Tuning a nanobody against a bacterial FMN-binding protein

The starting design is a 118-residue nanobody modelled against a bacterial pyridoxamine 5'-phosphate oxidase-related FMN-binding protein. All structures and outcomes here are computed, not measured. Residues are numbered sequentially along each chain, not by an antibody scheme.

The target: MNEVLEFLKNCKVFFVATAEQGKPKVRPFSFVMMHEEKLYFVTGNQKPFFKQIQANPEIEICGTSQKMEWIRLSGKAVPDSRLEIKQRAFEELPFLKNNYKSVENPVMECFYLGEAKADFCKIDGSSKTVVL

The starting nanobody: QVQLVESGGGLVQPGGSLRLSCAASGFTFSFYVMNWYRQVPGQGLEWVTSIDLDGGTYYADSVKGRFTVSRDNPKSTVSLQMNSLKPEDTGVYYCMALLLSRGSDKHWGQGTQVTVSS

This is the structural model for those sequences.
Amino acid sequence: MNEVLEFLKNCKVFFVATAEQGKPKVRPFSFVMMHEEKLYFVTGNQKPFFKQIQANPEIEICGTSQKMEWIRLSGKAVPDSRLEIKQRAFEELPFLKNNYKSVENPVMECFYLGEAKADFCKIDGSSKTVVL
Amino acid sequence: QVQLVESGGGLVQPGGSLRLSCAASGFTFSFYVMNWYRQVPGQGLEWVTSIDLDGGTYYADSVKGRFTVSRDNPKSTVSLQMNSLKPEDTGVYYCMALLLSRGSDKHWGQGTQVTVSS
């Protein structure tokens, strides 16, 4: 959904929450792309985040706009190991090649958000829900 | 005003060490990927290392194992420890801050000279 993608891209940073043995964990993300009508993200498999989504794929993403509006985007993190996805990420942001060198780098992990639901929230209490 | 100021460059013998520092101001430092680039005589600008928002580090093959990047978000600084220096490491080292979500929001420092000479 382009609306969700554009909102996330206009956030300078958005935050991704995971569960670790029933405890919340959160960290900043900044890269997102659309491919095959799915939202894709990139991480390294050396990070605790990757182990957390392997154990429990339920995540929620929160980002804020410059207008004090925010998105709550929930779903399941689904790893996607296809080299095509990594290549598409490099095309979207060539800088990633510095970090990962090539599509064959096993450290690079791409994932999309499955069963996704987005709430666009405004300070006045109104909201809009989009199922992806 | 956005500012990135590098320091710590100098002349060192092959095999020696230097520690570069980059002090940042005028932007939300913790939201940016911090990078070191170098201008090597006779070559273009070369990416050396990056450190991402949550501390992940990435290195060019030519420096891996010898260089260590770190960041201190409360002090808005990024540092580069350079060990086992070689003449090929000679160049002007630039600090660069990058906001990935916008792709082209970059801030560059003015550089610090590193010279490795016997």

All three binding loops touch the target. In CDR1, Phe31 rests on target Val13, while Val33 and Asn35 join CDR3's Leu98 around target Phe95. In CDR2, Leu53 lies against target Val13 and Pro28, Asp52 and Asp54 form salt bridges with target Lys47, and Tyr58 meets target Asn99 and Tyr100. In CDR3, Leu99 and Ser101 contact target Lys12, and Leu100 leans on target Leu93. From the framework, Trp47 touches target Asn98 and Asp61 pairs with target Lys101.

Each round makes one or more swaps in the running best, initially this design.

Problem 1: Is Gly56Glu + Leu100Gln bad news for predicted binding?

Solution: No, it's good news, and this variant becomes the running best. In CDR2, Gly56 only grazes target Lys47, whereas Glu56 lies against it and hydrogen-bonds to target Gln46. Gln100 keeps leucine's contact with target Leu93, and its polar amide allows a hydrogen bond to target Ser30. Nearby, binder Ser101 and Arg102 settle against target Lys9, and Arg102 gains a salt bridge with target Glu6. This round alone cannot divide the credit.

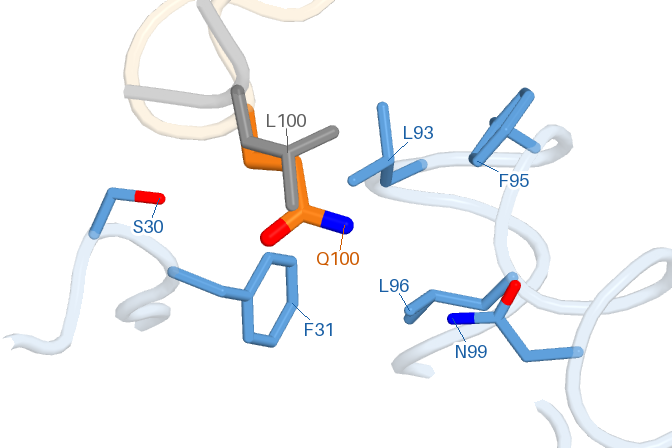
Leu100Gln, with the old side chain in gray, the new one in orange, and target residues including Ser30 and Leu93 in blue. Throughout, dashed lines are the polar contacts of just the one model drawn; the text goes by what most predictions agree on, which may be fewer bonds.

Problem 2: Assume Glu56Gly is introduced. Is binding predicted to drop?

Solution: No, it's predicted to stay about level, and the running best keeps Glu56. Restoring glycine gives up the hydrogen bond to target Gln46 and most contact with target Lys47, and binder Val33 loses its contact with target Phe95. Since this costs so little, Gln100 probably accounts for the earlier gain.

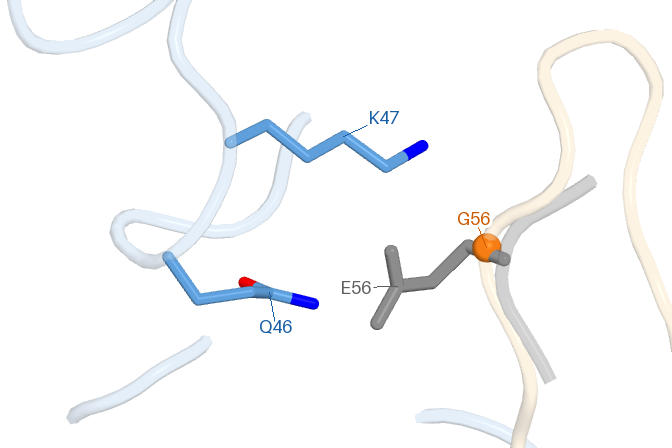
Glu56Gly beside target Gln46 and Lys47.

Problem 3: Is Leu53Ala + Asp54Val expected to increase affinity?

Solution: No, a large decrease is expected. The variant has no reliable docked position, so its new contacts are unknown. Alanine is probably too short to cover target Val13 and Pro28 as leucine does, and valine has no charge to offer target Lys47. Either CDR2 loss could be responsible.

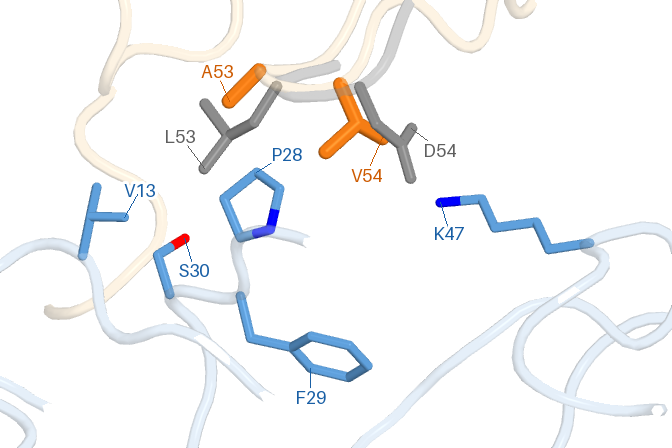
Leu53Ala + Asp54Val laid onto the earlier design's pose, near target Val13, Pro28 and Lys47.

Problem 4: Is it fair to say that Tyr58Val outperforms the running best in predicted binding?

Solution: No, it underperforms badly. Tyr58 in CDR2 rests against target Asn99, and with valine there the nanobody cannot be placed with confidence. As a lone swap, this points clearly to position 58. A short, branched side chain likely cannot replace the reach and flat face of the ring.

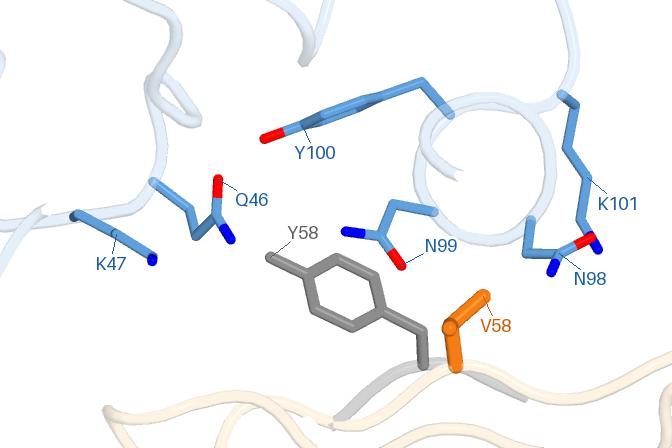
Tyr58Val with target residues including Asn98, Asn99 and Tyr100.

Problem 5: Does Leu53Phe + Leu99Phe + Ser101Lys spell trouble for modelled binding?

Solution: Yes, serious trouble, and no convincing complex emerges. Rings may crowd the places where Leu53 meets target Val13 and Pro28 and Leu99 meets target Lys12. Ser101 hydrogen-bonds to the backbone of target Lys9 and Lys12, so a lysine there would bring bulk and positive charge to an already positive patch. These effects cannot be separated.

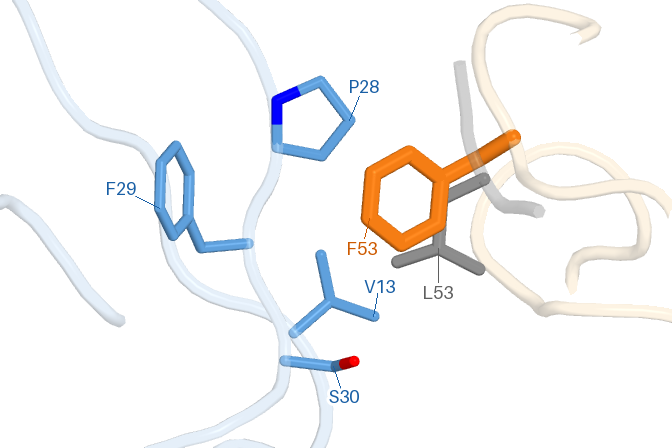
Leu53Phe beside target Val13, Pro28, Phe29 and Ser30.

Problem 6: Suppose Phe31Leu + Leu53Gly + Tyr59Arg is introduced. Is binding predicted to fall?

Solution: Yes, it's predicted to fall steeply, leaving the docking uncertain. Binder Phe31 and Leu53 both cover target Val13, so shrinking them plausibly strips away hydrophobic contact. Tyr59 in CDR2 bonds to target Lys101 through its backbone, which arginine could in principle also do, so that swap's role is unclear.

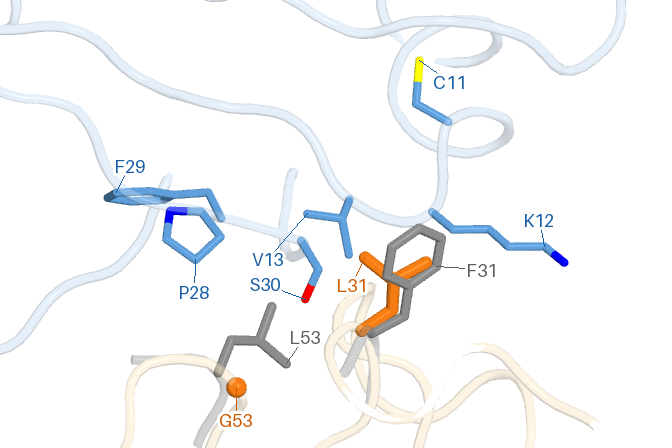
Phe31Leu + Leu53Gly overlaid on the earlier pose, with target Lys12, Val13 and Pro28.

Problem 7: Should Phe31Tyr + Leu53Ile + Gly103Asn be expected to raise affinity?

Solution: No, a large decrease is expected, with no trustworthy pose to inspect. Tyrosine adds a hydroxyl near target Lys12 and Val13, and isoleucine moves a branch point beside target Pro28. Gly103 only brushes target Leu93, but may give CDR3 useful flexibility. Even mild-looking swaps can be costly together.

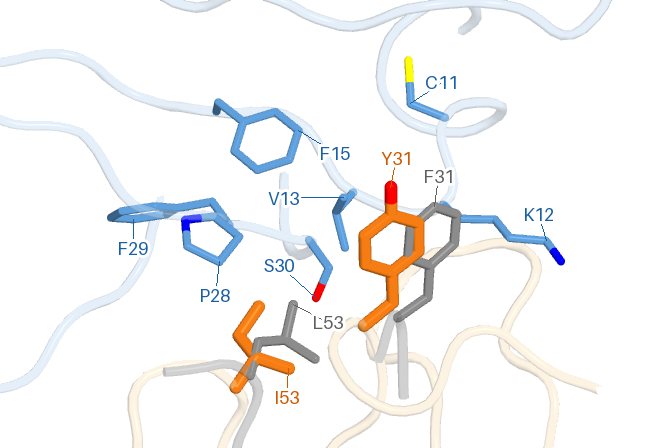
Phe31Tyr + Leu53Ile near target Lys12, Val13, Phe15 and Pro28.

Problem 8: Does Leu98Gly + Ser101Asn + Arg102Lys beat the running best in computed binding?

Solution: No, it falls far short and finds no dependable fit. Glycine removes the side chain that lies on target Phe95. Asparagine may not fit where serine bonds to the target backbone. Lysine keeps the charge of Arg102 but may not reproduce its salt bridge with target Glu6 or hydrogen bond to target Asn10. Any of these CDR3 changes could contribute.

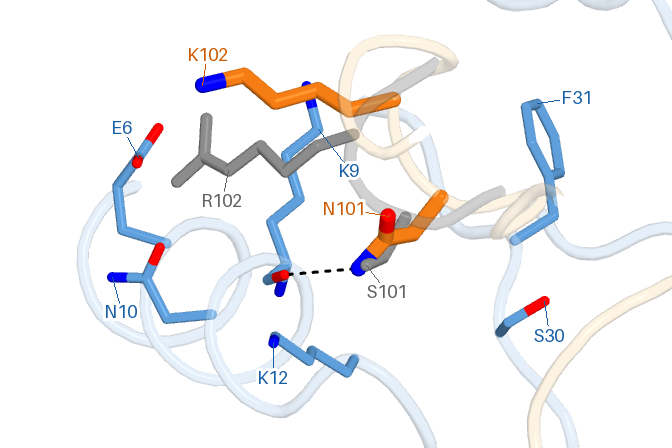
Ser101Asn + Arg102Lys with target Glu6, Lys9, Asn10 and Lys12.

Problem 9: Is Asn35Tyr + Asp52Thr bad news for predicted affinity?

Solution: Yes, very bad news, and the variant's placement is unresolved. Tyrosine may be too large for the space Asn35 occupies beside target Phe95, while neutral threonine cannot keep the salt bridge from Asp52 to target Lys47. Crowding, lost charge or both could explain it.

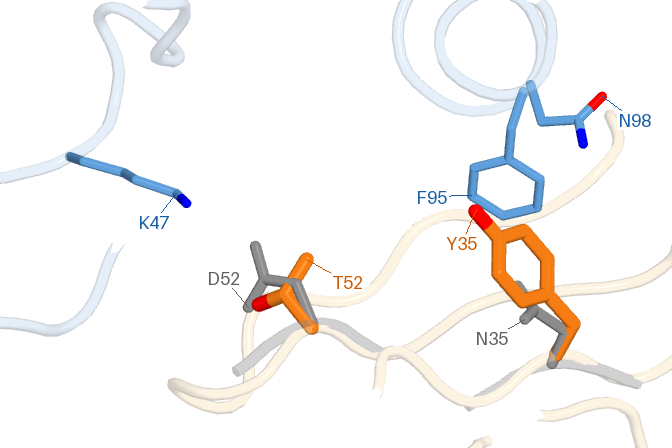
Asn35Tyr + Asp52Thr laid onto the earlier pose, beside target Lys47, Phe95 and Asn98.

Problem 10: Assume Phe31Val + Gln100Leu is introduced. Is binding predicted to weaken?

Solution: Yes, it's predicted to weaken greatly. Val31 still touches target Val13 but loses the ring's contact with target Lys12. Leu100 lies against target Leu93 and Phe95 but cannot hydrogen-bond to target Ser30. This undoes the likely gain of round 1, and the smaller residue at 31 may add to the damage.

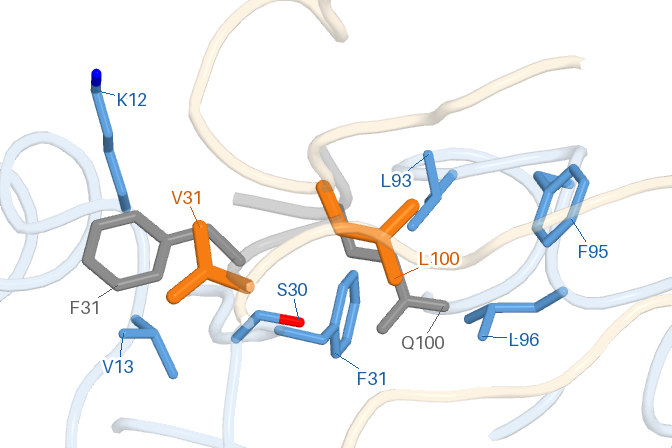
Phe31Val + Gln100Leu among target Lys12, Val13, Ser30, Leu93 and Phe95.

Problem 11: Is Glu56Gly + Gln100Met + Arg102Asn expected to increase affinity?

Solution: Yes, an increase is expected, and all three swaps enter the running best. Gly56 and Asn102 make no lasting target contact, giving up the bonds to target Gln46, Glu6 and Asn10. Met100 stays on target Leu93 without glutamine's bond to target Ser30. Binder Ser101 now makes a backbone hydrogen bond to that serine and no longer rests on target Lys9.

The contacts do not fully explain the gain. Removing Arg102 may relieve repulsion from target Lys9, and flexible methionine may let the loop settle. Glu56Gly was neutral alone, which suggests the benefit lies in CDR3.

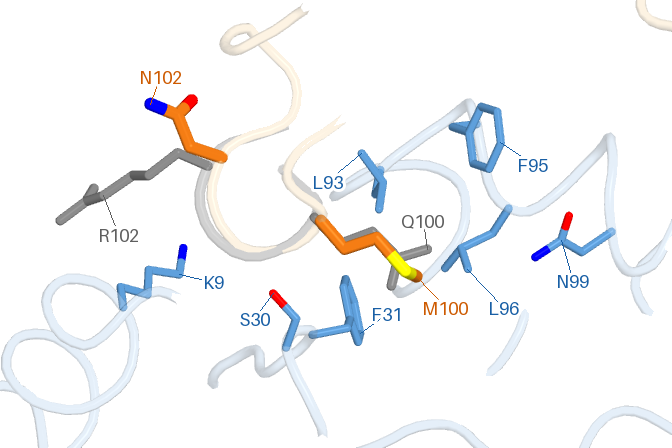
Gln100Met + Arg102Asn near target Lys9, Ser30 and Leu93.

Problem 12: Is it fair to say that Phe31Asp + Val33Leu + Leu99Glu outdoes the running best in modelled binding?

Solution: No, it does much worse, with no credible binding arrangement. Acids near target Lys12 might look attractive, but binder Phe31 and Leu99 offer it nonpolar contact, probably along its hydrocarbon stem. Charged groups may serve poorly there, and Leu33 may crowd target Phe95 where valine fits.

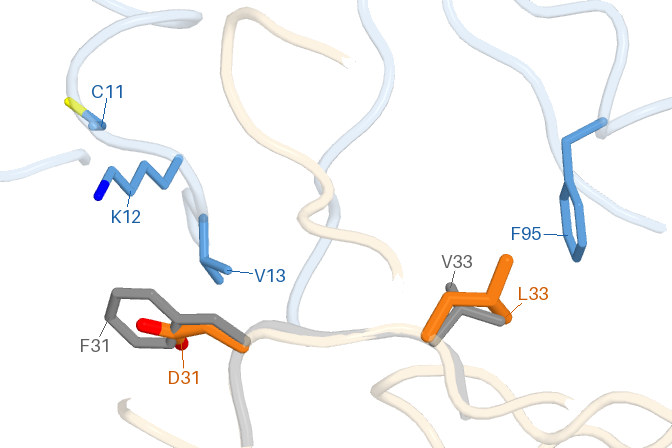
Phe31Asp + Val33Leu superimposed on the earlier pose, with target Lys12, Val13 and Phe95.

Problem 13: Would Phe31Tyr + Leu98Tyr + Ser101Phe hurt predicted binding?

Solution: Yes, severely, and the complex becomes uncertain. Every swap adds bulk: at 31 by target Lys12 and Val13, at 98 by target Phe95, and at 101 where serine bonds to target Lys12 and Ser30. Phenylalanine also lacks serine's hydroxyl. Overfilling is plausible, though no single swap can be blamed.

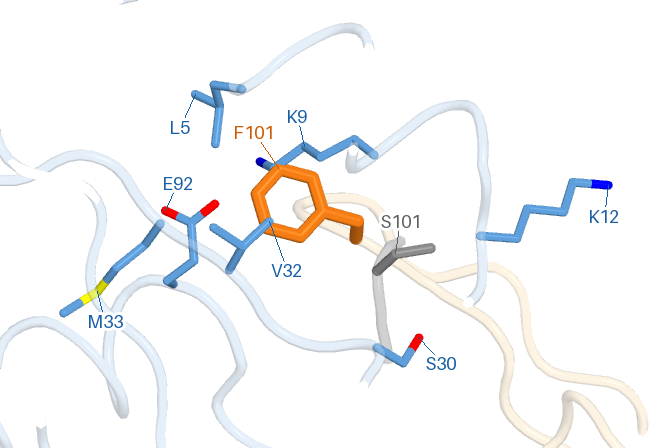
Ser101Phe laid onto the earlier pose, near target Lys9, Lys12 and Ser30.

Problem 14: Suppose Phe31Ile + Leu99Pro + Ser101Ala is introduced. Is binding predicted to drop?

Solution: Yes, a large drop is predicted, without a reliable structure to explain it. All three original residues touch target Lys12. Isoleucine removes the flat ring, proline constrains the CDR3 backbone, and alanine has no hydroxyl to offer the target's backbone. Together they probably loosen this edge of the interface.

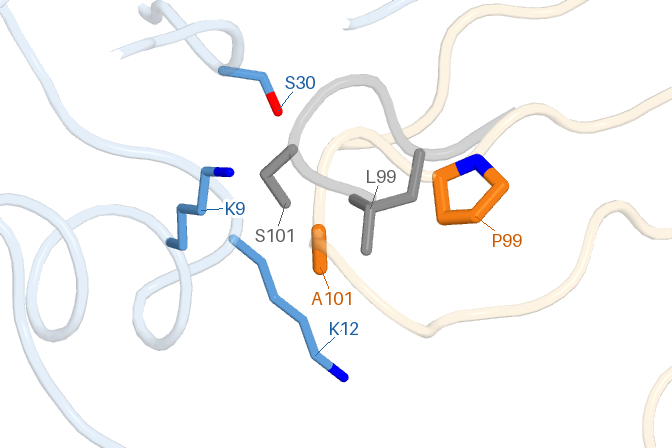
Leu99Pro + Ser101Ala overlaid on the earlier pose, beside target Lys9, Lys12 and Ser30.

Problem 15: Is Asp54Tyr expected to improve affinity?

Solution: No, a large decrease is expected. Asp54 touches target Pro28 and forms a salt bridge with target Lys47, and this swap alone leaves the nanobody without a convincing position. The site seems to favor a small acid, although lost charge and added bulk cannot be told apart.

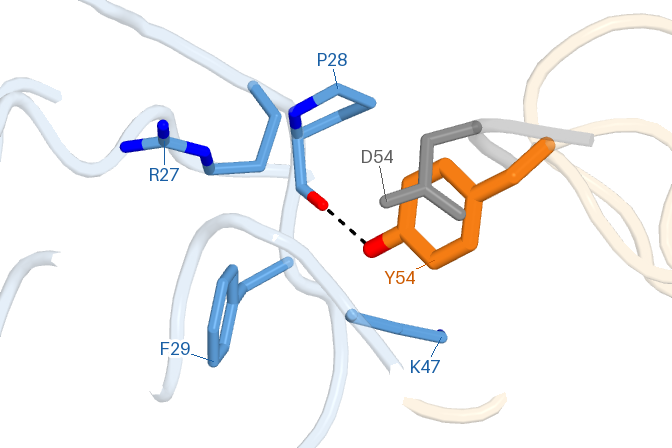
Asp54Tyr with target Arg27, Pro28, Phe29 and Lys47.

Problem 16: Does Asn35Val outperform the running best in predicted binding?

Solution: Yes, it does, and it becomes the new running best. Val35 touches target Phe95 as asparagine did, and binder Ser50 gains a hydrogen bond to target Asn99. A compact nonpolar side chain probably suits the phenyl ring better than an amide. Tyrosine here in round 9 was much larger and came with another swap.

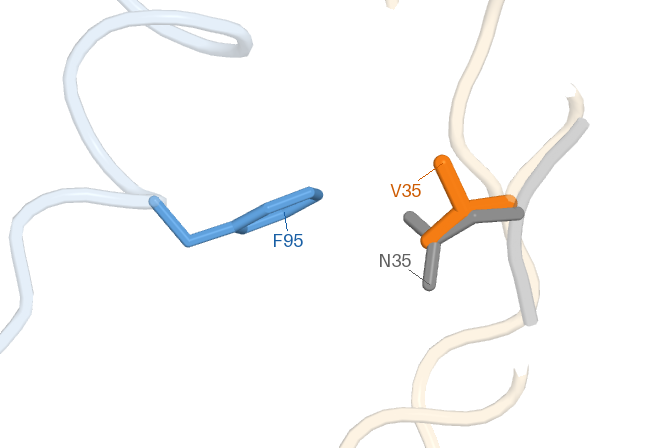
Asn35Val next to target Phe95.

Problem 17: Is Leu53Val + Leu99Glu bad news for computed binding?

Solution: Yes, the loss is large, and no firm docking results. Valine remains hydrophobic but may not span target Val13 and Pro28. Glutamate again replaces leucine beside target Lys12, and any charge attraction fails to rescue the pair of swaps.

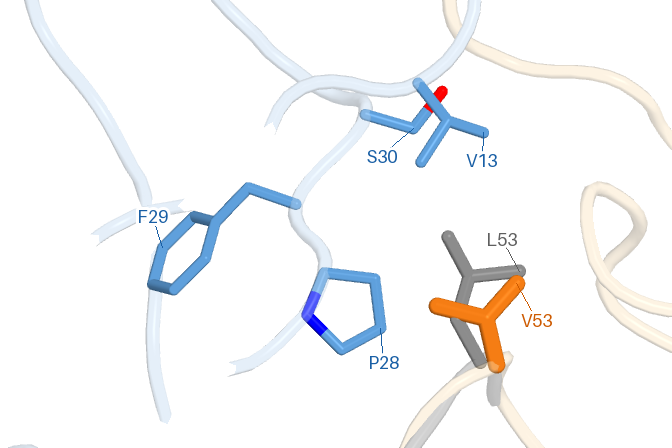
Leu53Val laid onto the earlier pose, near target Val13 and Pro28.

Problem 18: Assume Met100Ala is introduced. Is binding predicted to drop?

Solution: No, it's predicted to stay about level, and the running best keeps Met100. Methionine lies against target Ser30, Phe31 and Leu93, which alanine scarcely reaches. Meanwhile binder Trp47 gains contact with target Phe95. Either that compensates, or methionine's packing contributes little.

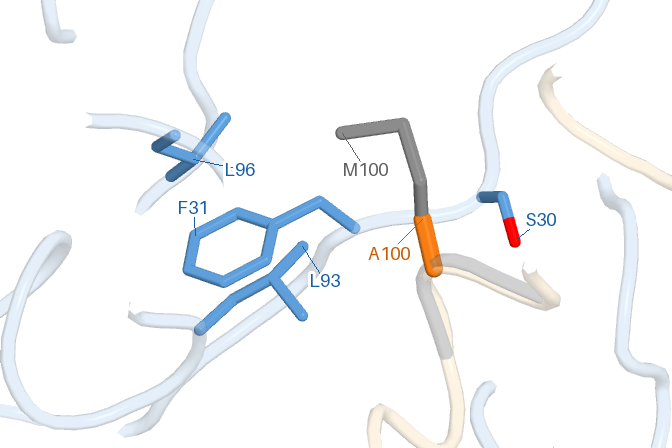
Met100Ala beside target Ser30, Phe31, Leu93 and Leu96.

The best design overall comes from round 16. It differs from the start by Asn35Val + Leu100Met + Arg102Asn, has a confidently modelled interface, and is predicted to bind far better.

Its sequence: QVQLVESGGGLVQPGGSLRLSCAASGFTFSFYVMVWYRQVPGQGLEWVTSIDLDGGTYYADSVKGRFTVSRDNPKSTVSLQMNSLKPEDTGVYYCMALLMSNGSDKHWGQGTQVTVSS

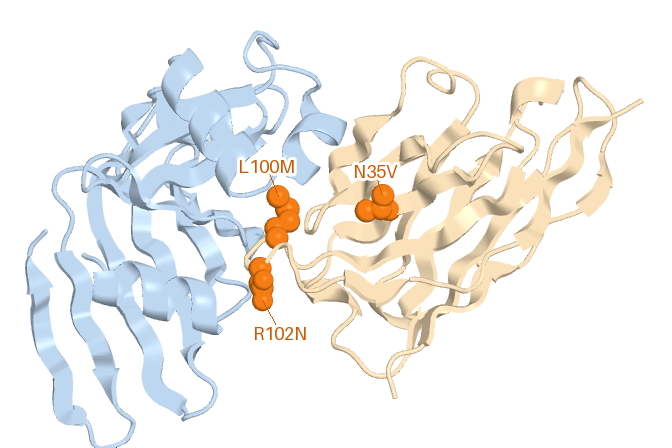
The whole final complex, with the target pale blue, the binder pale orange and side chains that differ from the start as orange spheres.

What does this target want from a binder? The predictions favor well-sized nonpolar side chains around target Phe95, supplied by Val33, Val35 and Leu98, and small acids facing target Lys47, supplied by Asp52 and Asp54. They also favor the ring of Tyr58 against target Asn99. Single swaps give the clearest support for Val35, Asp54 and Tyr58.

Combined swaps suggest keeping binder Phe31, Leu53 and Leu99 over the surface formed by target Lys12, Val13 and Pro28, with little Ser101 bonding to the target backbone. There is more freedom at binder position 56, where glycine and glutamate fare alike, and at 100, where alanine matches methionine, though leucine seems less suitable. A neutral residue at 102 may help near target Lys9.

The predictions discourage replacing the CDR2 acids, trimming Tyr58, reshaping the hydrophobic cover of target Val13, adding bulky rings in snug places, and trading nonpolar contact for charge just because target Lys12 is nearby.